# Reading a nanobody interface with a MarR family regulator

The target, a MarR family transcriptional regulator from Bacillaceae: MVSQKSKTASNVVTFVTPNISYFTEQKYLTDAEMAFLFRLSTVLDSENCINREGERYLTQSELAQRMEMSRENTNRLIGALERKGLLKKETNNEINSKMAQYKVFVNPNILFYGETSCTVPLPIKHLFAESVRNSVMDELPFKV

The starting nanobody: EVQLVESGGGLVQAGGSLRLSCVASGIPSDLLFMAWYRQPPGNERDWVATIVKQQIFYADSVKGRFTVSRDNAKNTLYLQMNSLEPEDTATYYCWDMLNRIWGQGTLVTVSS

Predicted starting complex, target first:
């Protein structure tokens, strides 16, 4: 039996506010990027993934529609946040299809599913251990 | 259907060694985002090790004694367990993060 980390009774997402304040101080994110993080919090699942629905992964168009945004704007913002170390796109080129299936994860140091960071599986946290190397992300005030 | 099958468990005396295997079938995989967990009798699953691309992370309790490796030609992830202690007794599971699949587990019993 696959043990699914069921949605908590509260079904909440937690923002890591010391790091958000730090990004504001460093002028690291644009207003559009900050707004996009908030929208992502509404679709974040228990593995800190933003494009999973049940056992499948939403296409870029489907995710944009779910967030009530244009496909082009959604793609641009995902790319920007990935370059800045807040998101990570991963593919499994070995799945039974020549087409890559993209999974998009959010850095738990920014926001995470649940009330405590312990709800995010350790391998998901490890995904971001060496994601982006720059002076801002290397000096985050808080690490979950 | 995608499956992970662990093997290599058994009974071993303290101080001994075992090598566990996790064979992925039904999906071609580079085994880039994998983990080993263990569940001691009557307890919750505990994290043992993670492999993320080229990085490997270990729980403090096993660091220096356990080594993860993979053989992509055989679609197999390995856990080499040395200097085994009775506290290592557990059912060991591999986990594929991207496909969200657990194996059925292999029992390791370490006798004192």
């Amino acid at each position: 039996m696959v043990s699914q980390k069921s949605k908590t009774a509260s079904n909440v997402v937690t923002f890591v506010t010391p790091n958000i304040s730090y990004f504001t101080e460093q002028k690291y994110l644009t207003d559009a990027e900050m707004a996009f993080l908030f929208r992502l919090s509404t679709v974040l699942d228990s593995e800190n993934c933003i494009n999973r629905e049940g056992e499948r992964y939403l296409t870029q168009s489907e995710l944009a529609q779910r967030m009530e945004m244009s496909r082009e704007n959604t793609n641009r913002l995902i790319g920007a946040l990935e370059r800045k170390g807040l998101l990570k796109k991963e593919t499994n080129n070995e799945i039974n299809s020549k087409m890559a299936q993209y999974k998009v994860f959010v850095n738990p140091n920014i926001l995470f599913y649940g009330e405590t960071s312990c709800t995010v599986p350790l391998p998901i946290k490890h995904l971001f251990a060496e994601s982006v190397r720059n002076s801002v992300m290397d000096e985050l005030p808080f690490k979950v | 259907e995608v499956q992970l099958v662990e093997s290599g468990g058994g009974l071993v005396q303290a101080g001994g060694s075992l090598r566990l295997s996790c064979v992925a079938s039904g999906i071609p995989s580079d085994l880039l985002f994998m983990a080993w967990y263990r569940q001691p009798p009557g307890n919750e699953r505990d994290w043992v090790a993670t492999i993320v691309k080229q990085q490997i992370f270990y729980a403090d309790s096993v660091k220096g004694r356990f080594t993860v490796s993979r053989d992509n030609a055989k679609n197999t992830l390995y856990l080499q367990m040395n200097s085994l202690e009775p506290e290592d007794t557990a059912t060991y599971y591999c986990w594929d993060m991207l496909n969200r699949i657990w194996g059925q587990g292999t029992l390791v019993t370490v006798s004192s």

The site has three parts. A helical stretch of the target offers L122, P123, I124, H126 and L127 as a largely nonpolar surface. Strands bearing E90, K103 and F105 adjoin a loop running from N92 to I95, while E47, R52 and E55 form a charged patch. Numbering is sequential along each chain, without an antibody scheme.

All structures and binding effects here are computed, not measured. Each mutant is built on and compared with the template, the best design so far. Swaps always refer to binder residues.

## The helix face and its flanks

W95H, in CDR3, gives a predicted loss. The tryptophan rests against the target's P123, and with histidine the complex has no reliable modelled pose. Proline packs well on broad aromatic rings, so the smaller, more polar histidine may be a poorer partner.

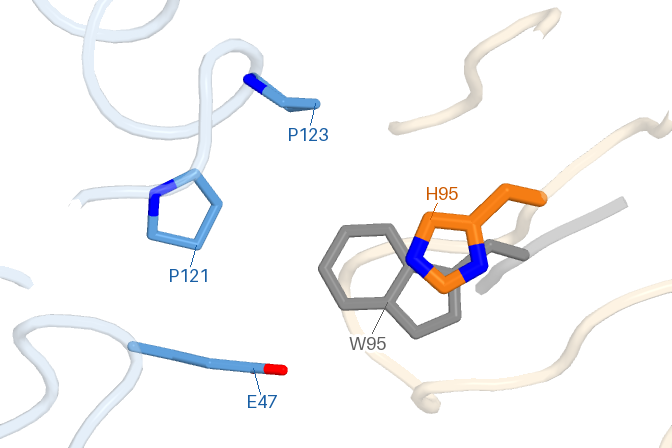
W95H near target E47, P121 and P123, with the old side chain gray, the new one orange and target residues blue. Dashes in these pictures mark polar contacts in a single prediction; a bond that most other predictions lack is treated as absent in the text.

Together, P28T in CDR1 and R100D in CDR3 are expected to reduce affinity. In the template, P28 lies against target E94 and I95, while R100 touches target E47 and R52 and forms a salt bridge with E55. The mutant cannot be placed confidently. Aspartate might suit R52 but be repelled by the glutamates, although the effects of the two swaps cannot be separated.

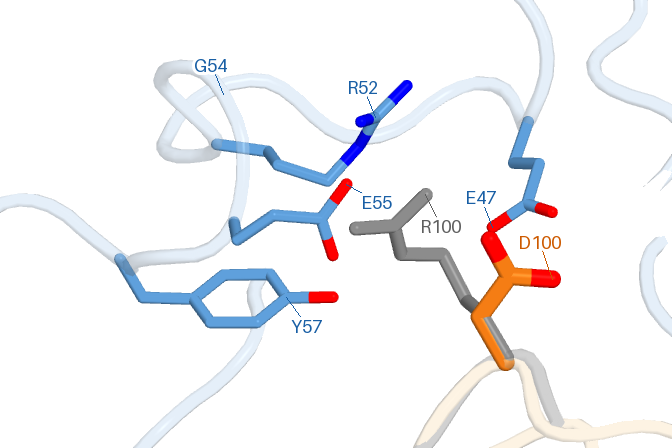
R100D laid onto the template's pose, near target E47, R52, E55 and Y57.

The CDR2 swap T50E is predicted to destabilize the complex greatly. Threonine fits against target P123 and H126 and hydrogen-bonds to the histidine. Glutamate yields no dependable pose, plausibly because a longer, charged side chain cannot fit this spot or stay hydrated in it.

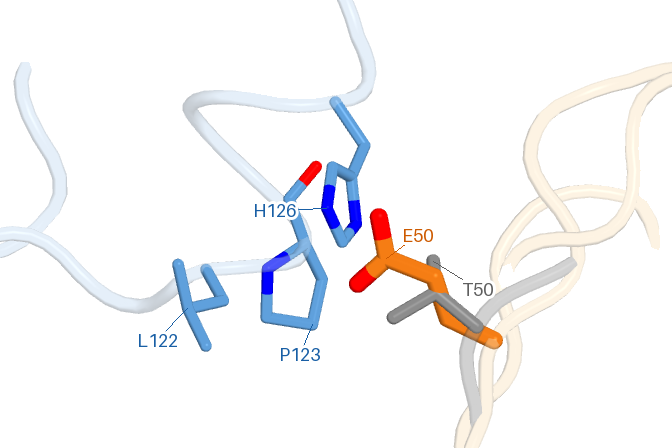
T50E laid onto the template's pose, beside target L122, P123 and H126.

Nearby in CDR2, V52Q brings a large predicted loss. Valine contacts target H126 and L127, whereas the mutant finds no convincing placement. This part of the helix probably prefers a compact hydrocarbon to a flexible amide that needs hydrogen-bond partners.

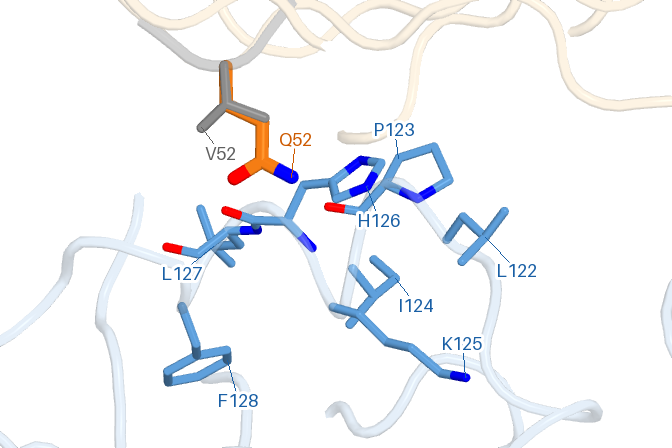
V52Q laid onto the template's pose, along target residues L122 to F128.

## Around the target's N92 to I95 loop

Pairing P28D with S29F in CDR1 produces a large predicted gain, and this mutant becomes the template. Proline's packing on target E94 and I95 gives way to a backbone-to-backbone hydrogen bond between D28 and target N93. The binder's G26 gains a similar bond to target I95, and its V2 meets target E94. Position 29 has no steady contact before or after. Removing proline frees a backbone NH and may let the loops align, but neither swap can take the credit alone.

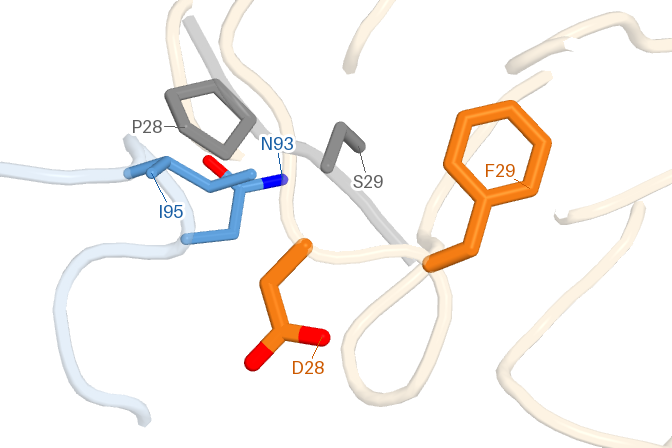
P28D and S29F near target N93 and I95, with the old binder laid onto the new pose.

Q55N in CDR2 with N99H in CDR3 is expected to reduce affinity sharply. Q55 only grazes target A129 and E130, while N99 hydrogen-bonds to target N93. A bulkier histidine could disrupt that bond, but there is no trustworthy pose in which to check, and Q55N may also contribute.

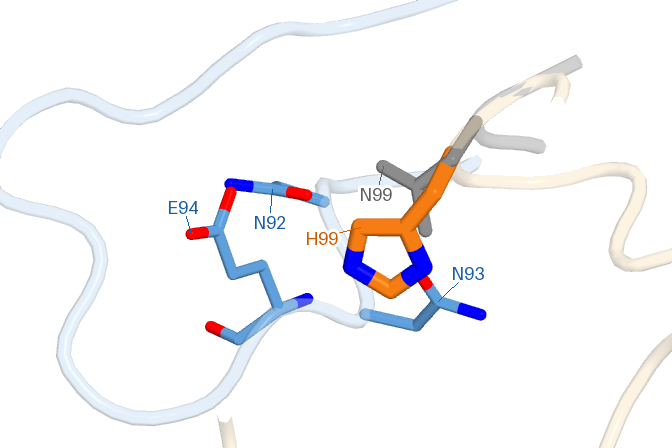
N99H laid onto the template's pose, beside target N92, N93 and E94.

The CDR3 swaps N99E and R100Q give a large predicted loss. Besides the bond from N99 to target N93, the template has salt bridges from R100 to target E47 and E55. The mutant's placement is uncertain. Removing a positive charge and adding a negative one near several target glutamates probably outweighs any relief from repulsion by the target's R52.

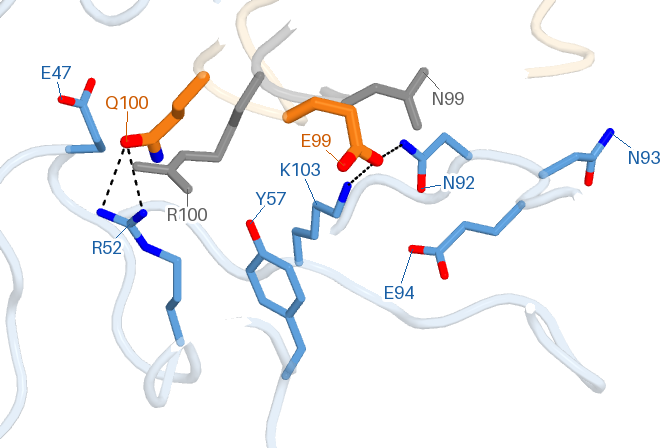
N99E and R100Q among target E47, R52, N92, N93 and E94.

In CDR1, D28T with D30G leaves predicted affinity about the same, so the template stays. T28 keeps the backbone bond to target N93, adds a further hydrogen bond to that residue's backbone, and packs against N93 and I95. G30 brushes target N93, where D30 had no steady partner, and the binder's F29 now touches it too. The extra contacts bring no clear benefit, but the result suggests that position 28 need not be charged.

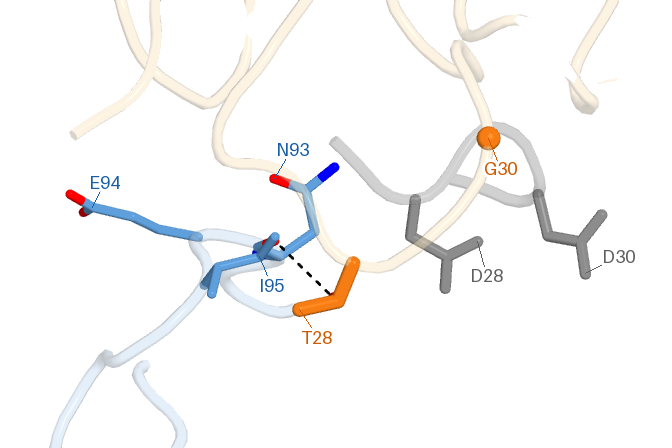
D28T and D30G near target N93, E94 and I95, with the old binder laid onto the new pose.

## Between the helix and the strands

M97I, in CDR3, is expected to enhance affinity and is carried into the template. Methionine reaches target P123, I124 and L127. Isoleucine touches only P123, and the binder's A35 now packs on that proline as well. The stiffer side chain, branched close to the backbone, may allow a snugger fit despite its shorter reach.

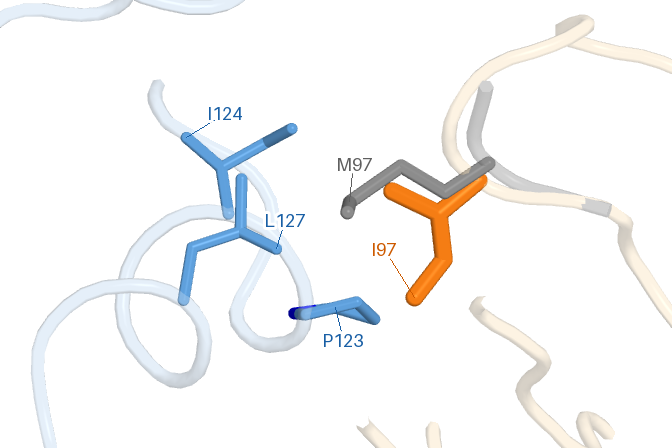
M97I beside target P123, I124 and L127.

Combining A35L in CDR1 with L98R in CDR3 is predicted to destabilize the complex severely. A35 sits against target P123, and L98 nestles among target E90, T91, N92, K103 and F105. No credible pose emerges for the mutant. Leucine may crowd the proline, arginine may bring its charge too close to K103, or both.

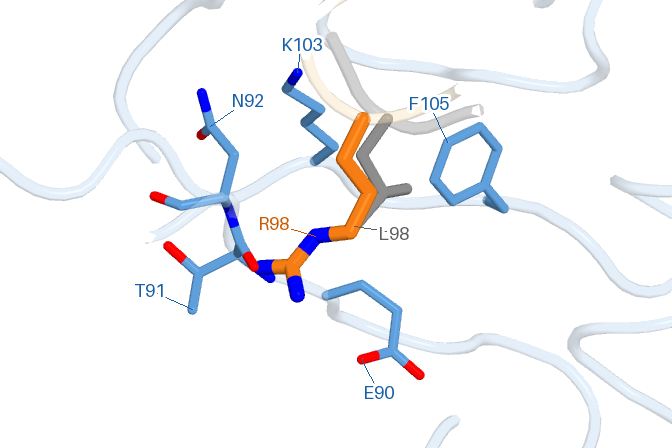
L98R laid onto the template's pose, among target E90, T91, N92, K103 and F105.

F57L in CDR2 plus L98F in CDR3 results in a large predicted loss. F57 covers target H126 and A129, but leucine reaches only H126. F98 keeps the partners of L98 and adds a backbone hydrogen bond to target K103. Elsewhere, the binder's W47 loses target P123, while its V52 gains L127. Thinner coverage of the helix or strain from the larger ring at 98 could be responsible.

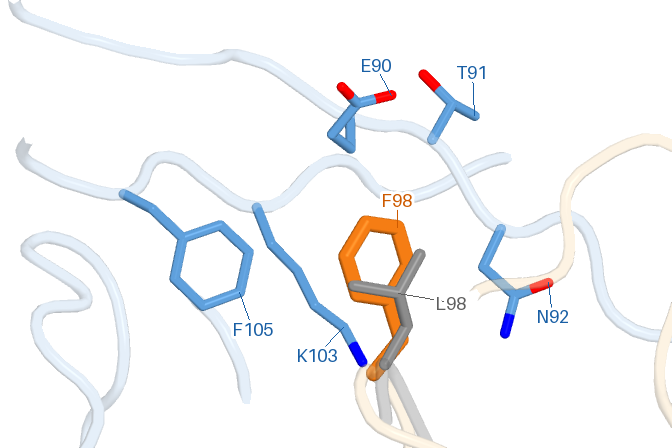
L98F among target E90, T91, N92, K103 and F105.

With L31R in CDR1 and F57Y in CDR2, predicted binding is essentially unchanged, and neither swap is kept. L31 has no steady contact, whereas R31 hydrogen-bonds with target T91, N92 and N93. Y57 still covers target H126 and A129, suggesting that either aromatic ring can serve. Packing shifts elsewhere may offset the new bonds: the binder's F33 trades target E90 for P123 and I124, and its A35 leaves P123.

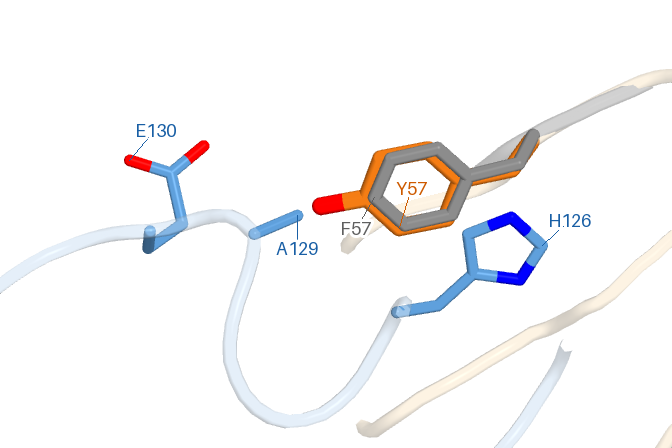
F57Y beside target H126, A129 and E130.

The CDR1 pair G26P and F33Y is expected to reduce affinity. Position 26 loses its light touch on target I95. Y33 retains phenylalanine's packing on target E90 and L127 and hydrogen-bonds to E90, but the binder's K53 loses its salt bridge to that glutamate. The hydroxyl may displace a better partner, or proline may restrict a backbone that needs glycine's freedom.

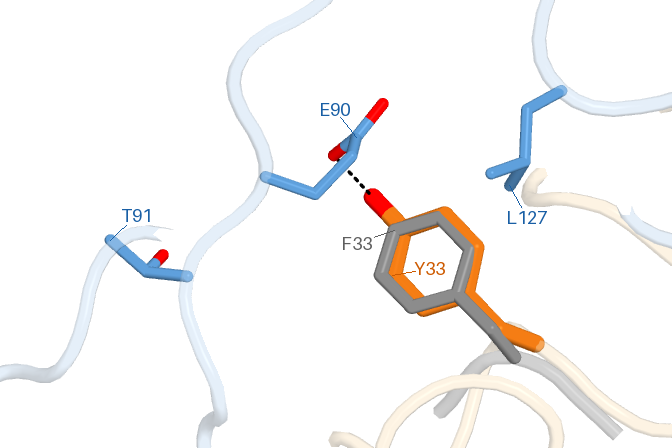
F33Y near target E90, T91 and L127.

## The polar rim

A large predicted loss follows from Q55Y in CDR2 with N99L in CDR3. In this template, Q55 rests on target E130 and N99 skims target N92 and E94. Neither replacement holds a steady contact, and the pose shifts. The binder loses the K53 salt bridge to target E90, along with the packing of W95 on P123 and R100 on R52. These polar edges may be poorly suited to more hydrophobic side chains.

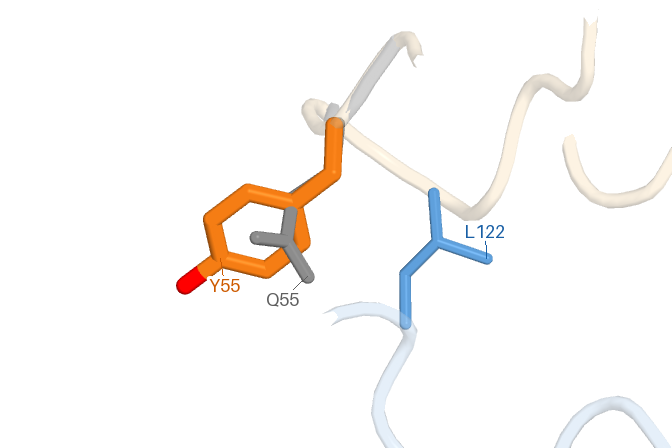
Q55Y with target L122, the old binder laid onto the new pose.

N99G alone is predicted to destabilize the complex. Glycine keeps a faint contact with target N92 but not E94, and the binder's V52 gains target L127. Such small changes do not readily explain the result. Added flexibility in CDR3 is one possibility.

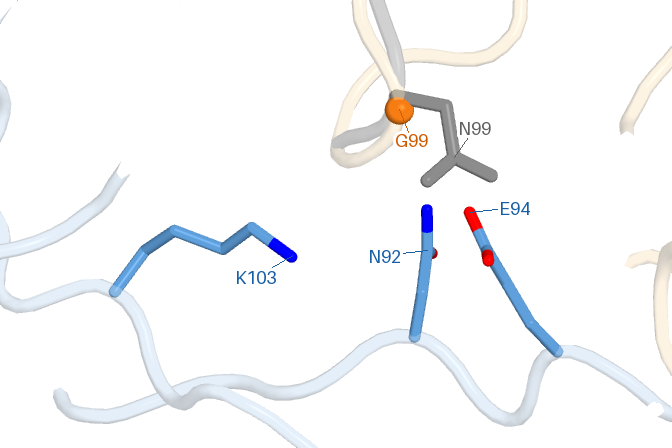
N99G near target N92, E94 and K103.

## CDR3 against the target's P123

I97L gives a predicted loss. Where isoleucine touches only target P123, leucine also reaches I124 and L127, as methionine did. Both wider-reaching residues fare worse than isoleucine, so side-chain shape probably matters more here than breadth of contact.

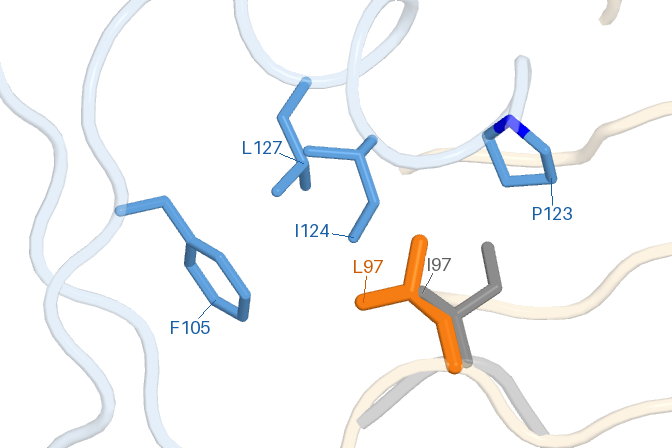
I97L among target F105, P123, I124 and L127.

I97K is expected to reduce affinity greatly. The nanobody takes a different pose, in which lysine leaves target P123 and hydrogen-bonds to the backbone of target S131. The likely cause is the cost of burying a charge against a nonpolar surface.

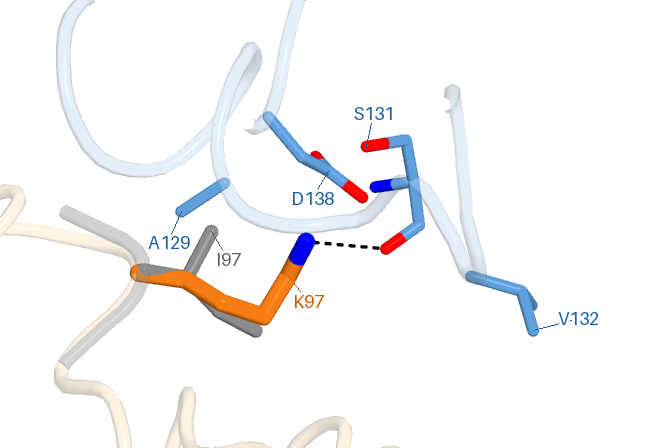
I97K near target A129, S131, V132 and D138, with the old binder laid onto the new pose.

## The interface as a whole

The best design carries P28D, S29F and M97I. It shows a large predicted gain over the start, with moderate confidence in its modelled interface.

Its sequence: EVQLVESGGGLVQAGGSLRLSCVASGIDFDLLFMAWYRQPPGNERDWVATIVKQQIFYADSVKGRFTVSRDNAKNTLYLQMNSLEPEDTATYYCWDILNRIWGQGTLVTVSS

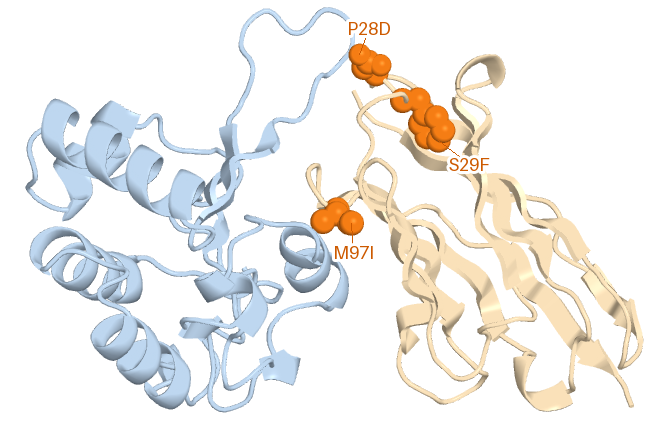
The final complex, with the target pale blue, the binder pale orange and side chains that differ from the start as orange spheres.

The predictions favor a close, uncharged fit around the target's P123 and H126. The binder supplies it with aromatic W47, F57 and W95, compact A35, T50 and V52, and isoleucine in preference to methionine or leucine at 97. Against the target's strands, the favored design keeps F33, L98 and the salt bridge from K53 to target E90.

At the edges, the predictions favor a CDR1 able to pair its backbone with the target's N93 loop, as seen with aspartate or threonine at 28 alongside F29. They also favor keeping the binder's polar Q55 and N99, and a positive R100 near target E47, though much of this evidence comes from paired swaps. They argue against charged or long polar side chains facing the helix, a smaller ring at 95, glycine at 99 and, less certainly, added bulk at 35 or 98.